User: The target is an HD/PDEase domain-containing protein from Eubacteriales: MTKLEYAIYFATKAHAGQKRKSEDVDMIYHPFIVGMLLKNYGLRDEVVIAGILHDVVEDTKYTERDIEDIFGLEVKNLVLYASEPDKSLSWEERKKHTIECSRTIPYEAKLIICADKISNLDTLYKDLMEQGEKVWLNLNRGKELQQWYYEELLKSIRENEEDNELFRRYEEILEKIFS

The starting design is a 94-residue minibinder: MDFKTAFLLFLAMVMARYGFDDIDDDDDIDDLIELARKFLSGDEDDPEDVKEALDEAAEKLDEDELIKLAEKFADKHPEFRHAIDILIDIFKKN

Predicted structure:
Amino acid sequence: MTKLEYAIYFATKAHAGQKRKSEDVDMIYHPFIVGMLLKNYGLRDEVVIAGILHDVVEDTKYTERDIEDIFGLEVKNLVLYASEPDKSLSWEERKKHTIECSRTIPYEAKLIICADKISNLDTLYKDLMEQGEKVWLNLNRGKELQQWYYEELLKSIRENEEDNELFRRYEEILEKIFS
Amino acid sequence: MDFKTAFLLFLAMVMARYGFDDIDDDDDIDDLIELARKFLSGDEDDPEDVKEALDEAAEKLDEDELIKLAEKFADKHPEFRHAIDILIDIFKKN
Repeated sequence: MTKLEYAIYFATKAHAGQKRKSEDVDMIYHPFIVGMLLKNYGLRDEVVIAGILHDVVEDTKYTERDIEDIFGLEVKNLVLYASEPDKSLSWEERKKHTIECSRTIPYEAKLIICADKISNLDTLYKDLMEQGEKVWLNLNRGKELQQWYYEELLKSIRENEEDNELFRRYEEILEKIFS
Repeated sequence: MDFKTAFLLFLAMVMARYGFDDIDDDDDIDDLIELARKFLSGDEDDPEDVKEALDEAAEKLDEDELIKLAEKFADKHPEFRHAIDILIDIFKKN
């Protein structure tokens, strides 16, 4: 069994039984979508594995030490770069911190964050097409602050970076949702 | 691992987790789902049995059949429909 195959098994078990907004689907399928976006872009296995595992430390009982012991130091570091800070902070404080910190993280971690946001935005776009503007009522902040966050985060991760297909896809989805 | 095999593994795991009783007469897919169910429940600790069943099912299942399988799962579990549509889109672009 490859480390990538085991990461799929591990993430599925680690996220099992977790609650999300209205349904338990996002916690199971989202890590896999992130991993597949990174794999389709042609990134090495450690980056793909870190994409699959990026919410495990943040959202499950498993720790960064568990990730290091099972998948190695590099995967652990990539997961931590993609993780959000202290959840006791306000929504605005967490997002400002993520925008600022994401400017200076390693390129591969920026791509994990990019794939994570593509997955979230793809889901939001499909919900918007089916439900219309009432999708914004299900979020902690309205459309304007969501737009601010996603746009500022894209600016942050692409700062001083060569353009690529993942950054363009992120931007394209933003235009579909917010234009 | 290629996208077809990765996608099939994911489908087997969610089918085992959320239930999927209405599968065509493909014994290899049934075997994969049953082994995934045992693995998730803790009745099976050896992931190599799931790996063997995965490789057998992936060898026989073409891309169109995998998409149809994913669509059937989404029909039974509409809460997965958006995720399955996104994954199919990624898969077709590969």

How does it sit?

Model: All structures and outcomes here are computed, and none is measured. Binder helix 1 lies against target Glu5, Ile8, Tyr9, Phe32 and Met36. Helix 5 runs along target Tyr29, Ile33 and Leu37 toward Asp122 and Lys126, while helices 2 and 3 cover the target's N-terminal stretch.

User: Binder Leu9 touches target Glu5 and Ile8. How does Leu9Phe compare with the start?

Model: It is predicted to bind better and becomes the working design. The ring keeps both contacts and adds target Tyr9, probably covering more of that helix.

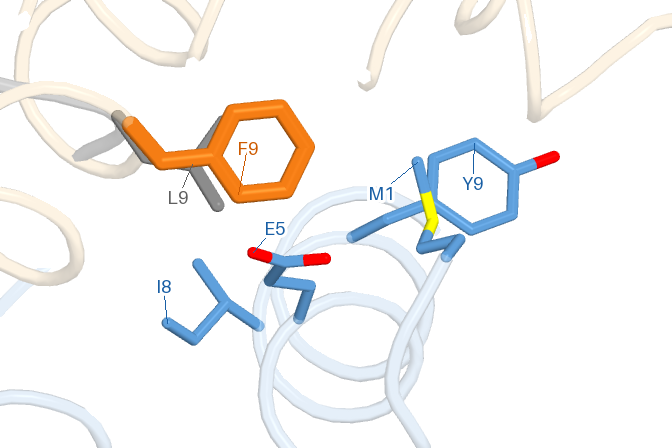
Leu9Phe by target Glu5, Ile8 and Tyr9, with the old side chain gray, the new one orange and target residues blue. In every panel, a dashed line is a polar contact in that particular model; the text counts only contacts that most of the models share.

User: Binder Ala6 touches target Phe32 and Met36, Val14 grazes Ile28, and His82 hydrogen-bonds to Asp127 and Glu130. Do Ala6Phe, Val14Met and His82Lys disrupt association?

Model: No, predicted association improves, and all three join the working design. Phe6 reaches into a largely hydrophobic pocket of target Leu4, Ile8, Gly35, Met36, Lys39, Val48 and Ile52. Met14 meets target Phe32, and Lys82 forms salt bridges with Asp127 and Glu130. Pocket filling and charge pairing could both help, but their shares are unknown.

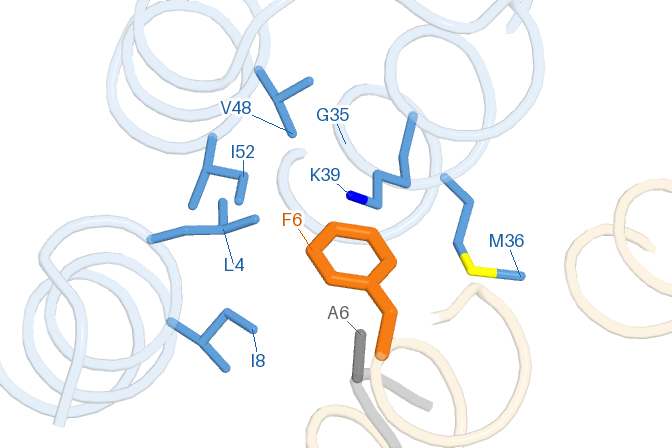
Ala6Phe among target Leu4, Ile8, Met36, Val48 and Ile52.

User: Binder Phe91 only brushes target Met36. Could Phe91His tighten the hold?

Model: No, the modelled hold is looser than the working design's. Histidine brushes the same residue, so the contacts don't explain the loss.

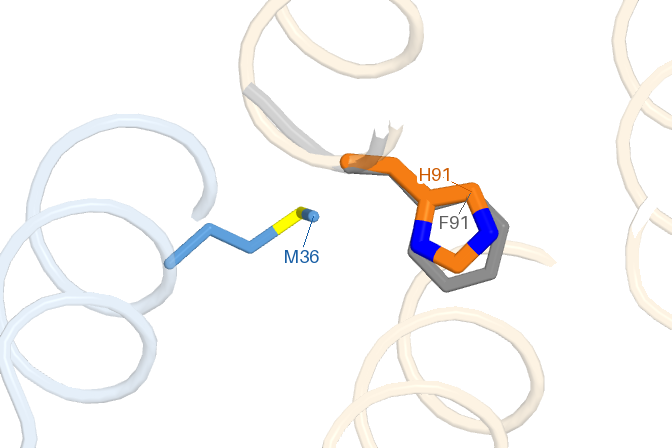
Phe91His near target Met36.

User: Binder Phe3 rests on target Met36, Lys39 and Asn40. How does Phe3Leu change binding?

Model: It leaves predicted binding about as is, so Phe3 stays. Leucine touches the same residues, suggesting that a ring is dispensable here.

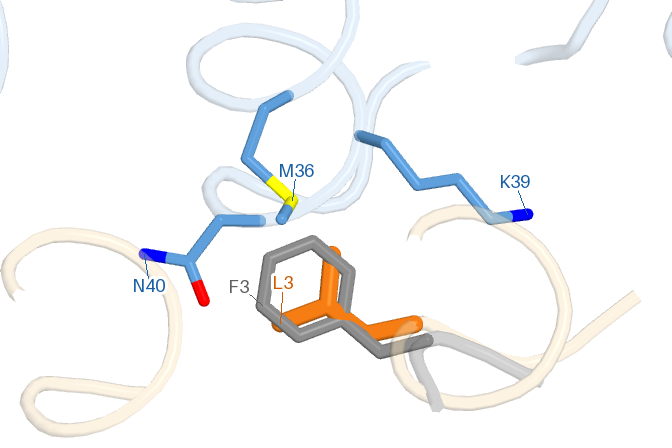
Phe3Leu by target Met36, Lys39 and Asn40.

User: Binder Asn94 skims target Asn40. How does Asn94Gln compare with the working design?

Model: Predicted binding is comparable, and the mutation is not kept. Glutamine makes equally little contact, so this chain end probably contributes little.

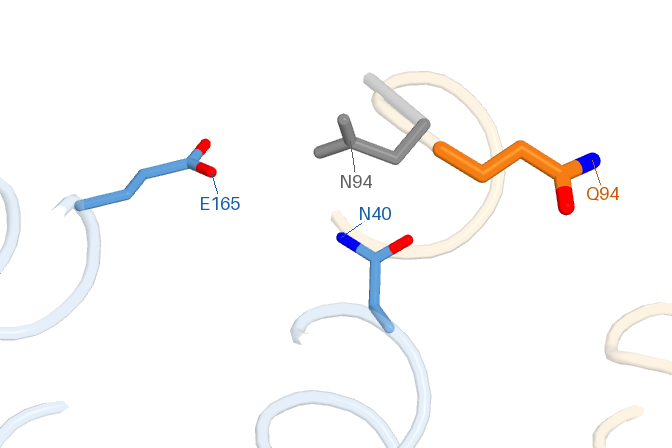
Asn94Gln near target Asn40 and Glu165.

User: Binder Asp85 hardly reaches target Lys126, and Leu87 lies on Phe32, Ile33 and Met36. Do Asp85Glu and Leu87Met, together with Phe3Leu, disrupt association?

Model: No, computed association is essentially unaffected, and the working design stands. Leu3 keeps its neighbors, Met87 adds target Tyr29, and Glu85 pairs with Lys126. Salt bridges to target Glu130 and Arg169 disappear, perhaps offsetting the gains.

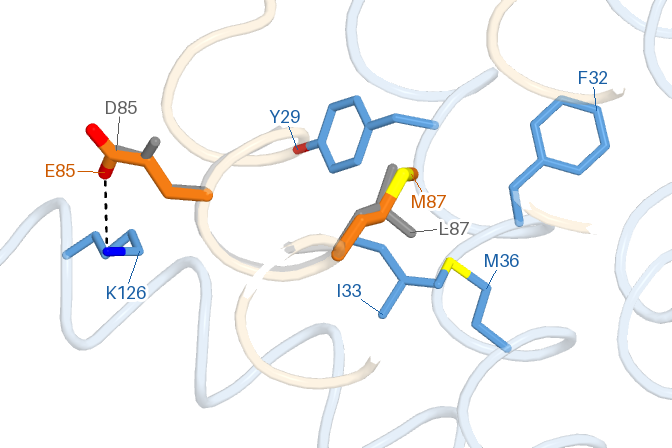
Leu87Met and Asp85Glu by target Tyr29, Phe32, Ile33, Met36 and Lys126.

User: Binder Pro47 touches target Met1, and Lys82 pairs with Asp127 and Glu130. Could Pro47Ile and Lys82Asn, again with Phe3Leu, give a tighter hold?

Model: No, the predicted hold is far looser, and the binder shifts. Ile47 still touches target Met1, but Asn82 forms no salt bridges and Leu3 loses steady contact. Phe3Leu is tolerated alone, so the other mutations or the combination are suspect, with the lost charge a plausible cause.

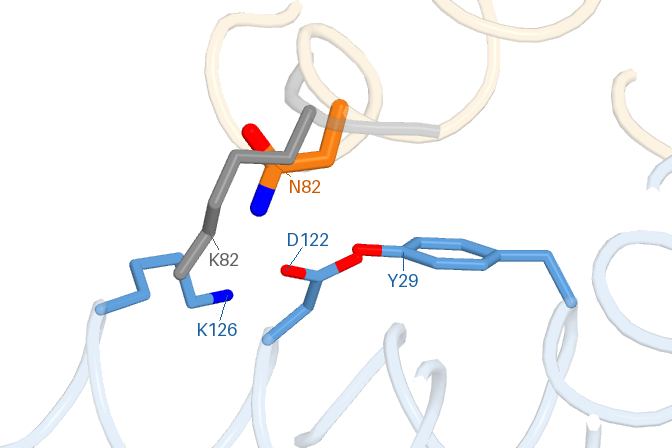
Lys82Asn near target Tyr29, Asp122 and Lys126, with the old binder laid onto the new pose.

User: Binder Phe3 covers target Met36, Asp85 skims Lys126, and Asp89 pairs with Arg169. What do Phe3Ser, Asp85Glu and Asp89Ala do to binding?

Model: They erode predicted binding and are dropped. Ser3 trades its packing for a hydrogen bond to target Asn40, Glu85 pairs with Lys126, and Ala89 has no stable partner. Lost hydrophobic cover or the missing Arg169 bridge could be responsible.

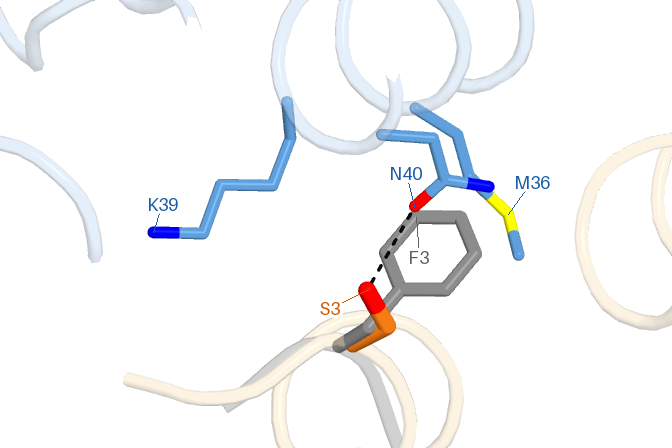
Phe3Ser by target Met36, Lys39 and Asn40.

User: Binder Lys51 forms a salt bridge with target Glu5. How does Lys51Ala compare?

Model: It is expected to bind comparably, and Lys51 remains. Alanine touches target Met1 instead. The bridge seems to be worth little, as is common where water competes for the charges.

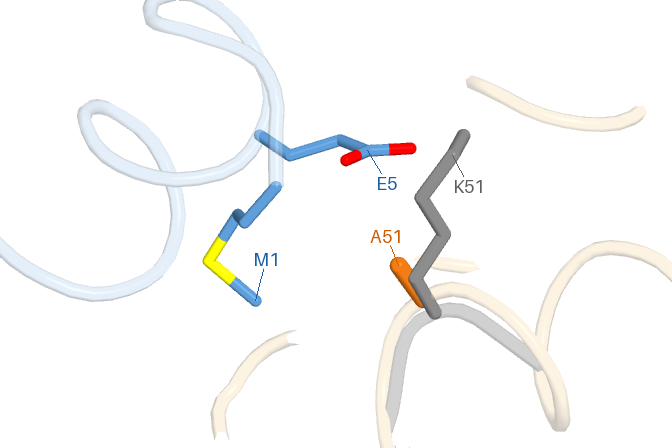
Lys51Ala by target Met1 and Glu5.

User: Binder Phe6 occupies the pocket, Lys51 pairs with target Glu5, and Glu79 touches Val25. Do Phe6Trp, Lys51Tyr and Glu79Leu disrupt association?

Model: Yes, severely in the predictions, so none is kept. Trp6 touches the same pocket residues, Tyr51 hydrogen-bonds to the backbone of target Glu5, and Leu79 makes only glancing contact. Binder Met1 loses its backbone hydrogen bond to target Lys39. Tryptophan may be too bulky and displace helix 1, though no variant tests it alone.

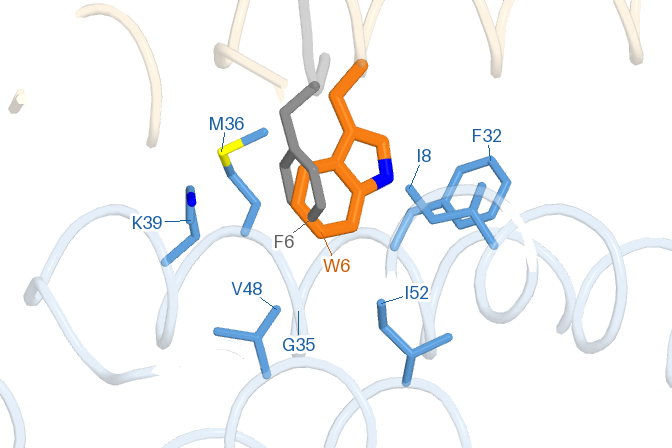
Phe6Trp among target Ile8, Gly35, Met36, Val48 and Ile52.

User: Binder Leu87 sits against target Phe32, Ile33 and Met36. Could Leu87Pro tighten the hold?

Model: No, the modelled hold is much looser. Proline retains only target Met36, the binder moves, and its Phe6 loses part of the pocket. Lacking a backbone amide hydrogen, proline probably distorts helix 5 as well as shrinking the contact.

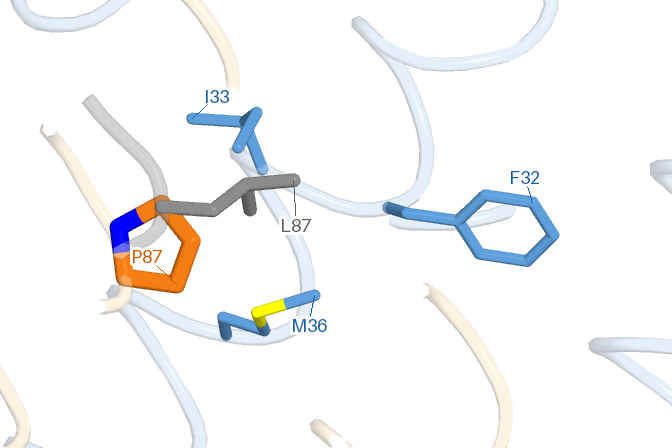
Leu87Pro by target Phe32, Ile33 and Met36.

User: Binder Phe80 leans on target Val25. How does Phe80Ser change binding?

Model: Predicted binding barely changes, and Phe80 stays. Serine hydrogen-bonds to target Tyr29, so a polar contact can apparently stand in for packing here.

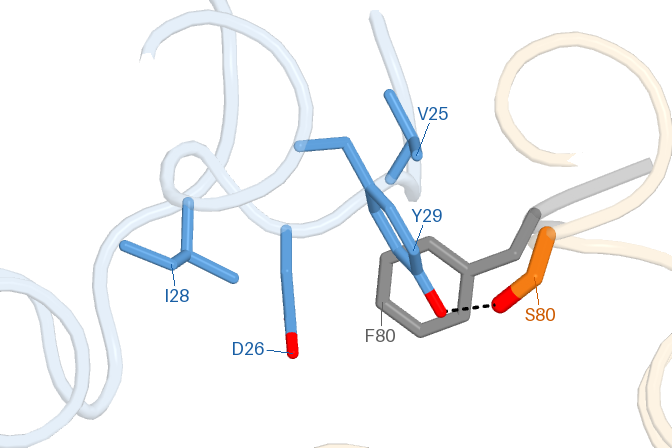
Phe80Ser near target Val25 and Tyr29.

User: Binder Met13 lies on target Tyr9 and Thr12. How does Met13Asn compare?

Model: It is predicted to bind worse than the working design. Asparagine touches target Ile8 and Tyr9 and hydrogen-bonds to Thr12. That bond probably fails to repay burying a polar amide in place of a hydrophobic chain.

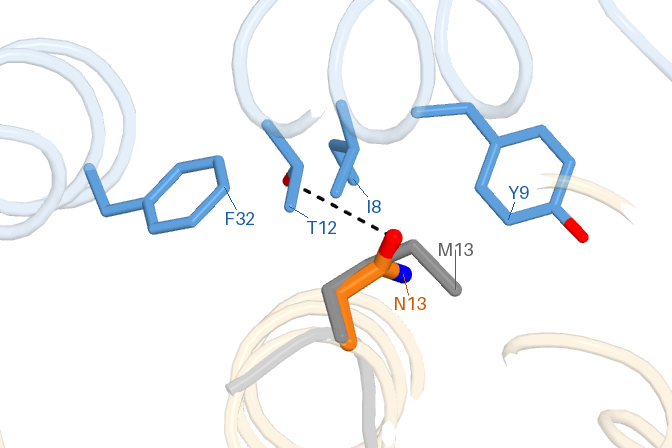
Met13Asn by target Ile8, Tyr9 and Thr12.

User: Binder Asp85 is just within reach of target Lys126. Does Asp85Glu alone disrupt association?

Model: No, predicted association is about the same, and Asp85 is retained. The longer side chain makes a salt bridge with target Lys126, which seems to add little.

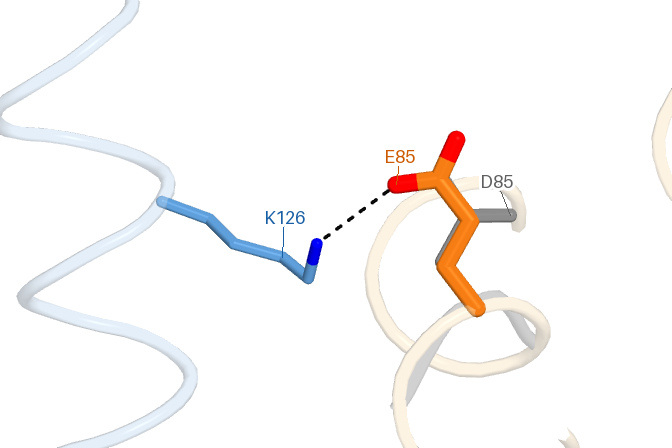
Asp85Glu beside target Lys126.

User: Binder Phe10 touches target Ile8, Phe32, Met36 and Ile52, Ala83 touches Tyr29, and Ile33 has no lasting target contact. Could Phe10Ala, Ile33Val and Ala83Gly give a tighter hold?

Model: Yes, the computed hold is tighter, and all three enter the working design. Ala10 touches only target Phe32, Gly83 grazes Tyr29, and binder Val33 stays off the interface. Elsewhere, binder Met1 gains target Ile8 and binder Leu40 gains Lys13. Phe10 may have crowded the pocket it shared with Phe6, but the contacts give no clear explanation, and no mutation is isolated.

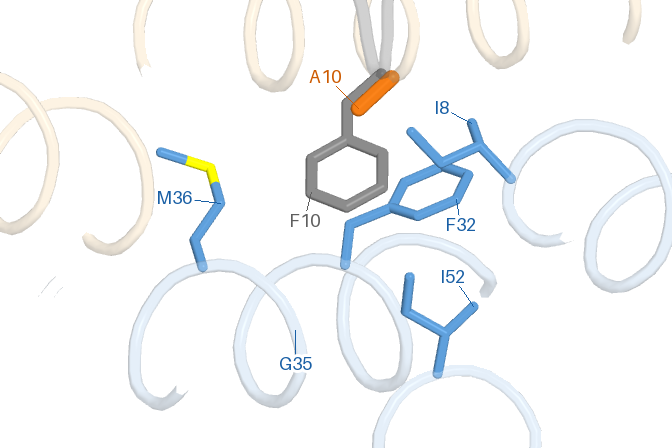
Phe10Ala by target Ile8, Phe32, Met36 and Ile52.

User: Binder Leu54 touches target Glu5, Lys82 pairs with Asp127, and Ile90 lies on Ile33, Met36 and Leu37. What do Leu54Arg, Lys82Tyr and Ile90Met do to binding?

Model: They sharply erode predicted binding and are discarded. Arg54 pairs with target Glu5, Met90 keeps the same neighbors, and Tyr82 swaps the salt bridge for a hydrogen bond to the Asp122 backbone. Both variants that remove Lys82 fare much worse, hinting that its charge matters, although each carries other mutations.

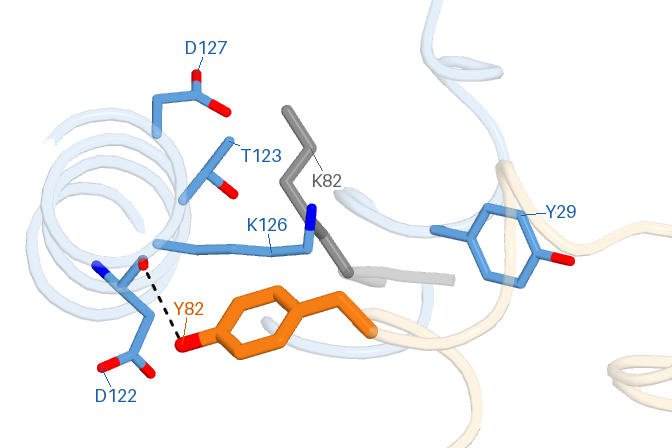
Lys82Tyr by target Asp122, Lys126 and Asp127.

User: Binder Phe9 touches target Glu5 and Ile8, Met13 touches Tyr9 and Thr12, and Phe80 now rests on Tyr29. How does a variant with Phe9Leu, Met13Ala and Phe80Tyr compare?

Model: It is predicted to bind worse and is not adopted. Leu9 keeps the same partners, Ala13 exchanges target Tyr9 for Phe32, and Tyr80 adds Val25. Binder Leu40 also loses target Tyr9 and Lys13. Thinner packing along this target helix is a likely cause, consistent with the single mutations at binder positions 9 and 13.

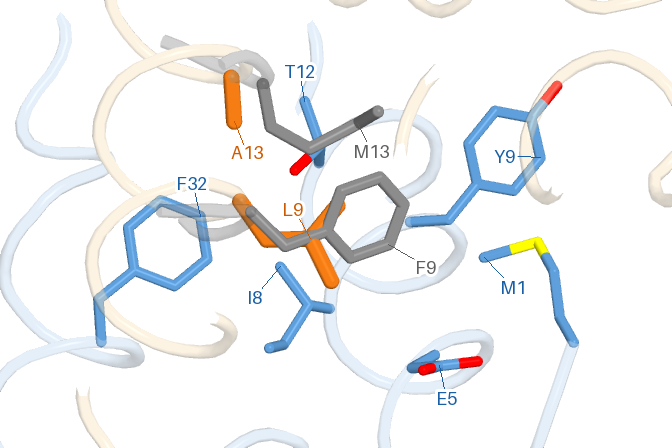
Phe9Leu and Met13Ala by target Glu5, Ile8, Tyr9, Thr12 and Phe32.

User: Which design is best overall?

Model: The one carrying Ala6Phe, Leu9Phe, Phe10Ala, Val14Met, Ile33Val, His82Lys and Ala83Gly. It is predicted to bind far better than the start, with a confidently modelled interface.

Its sequence is: MDFKTFFLFALAMMMARYGFDDIDDDDDIDDLVELARKFLSGDEDDPEDVKEALDEAAEKLDEDELIKLAEKFADKHPEFRKGIDILIDIFKKN

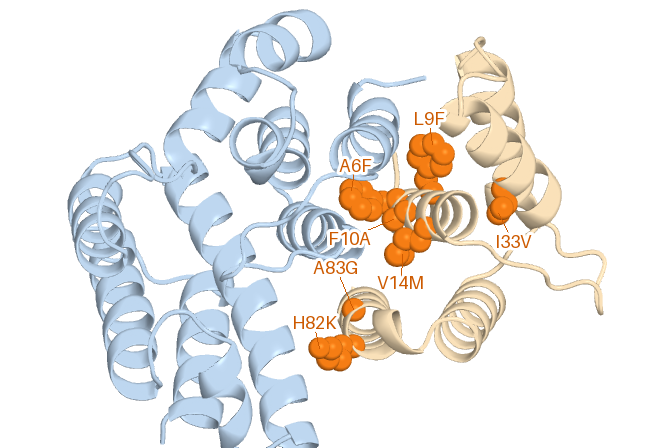
The final complex, with the target pale blue, the binder pale orange and side chains that differ from the start as orange spheres.

User: What does this target want from a binder?

Model: The predictions favor hydrophobic packing from two helices. On binder helix 1, that means phenylalanine at 6 in the pocket by target Leu4, Ile8 and Ile52, phenylalanine at 9, methionine at 13 and 14, and phenylalanine or leucine at 3. On helix 5, binder Ile86, Leu87 and Ile90 cover the patch around target Ile33, with Lys82 facing Asp127. Small residues at binder positions 10 and 83 accompany the best result. Support for positions 6, 10, 14, 82 and 83 comes only from combined mutations.

The predictions disfavor binder Pro87, Asn13 and His91, and less certainly Trp6, Ser3 or losing Lys82. Salt bridges from binder positions 51 and 85 make little predicted difference, so hydrophobic fit deserves attention first.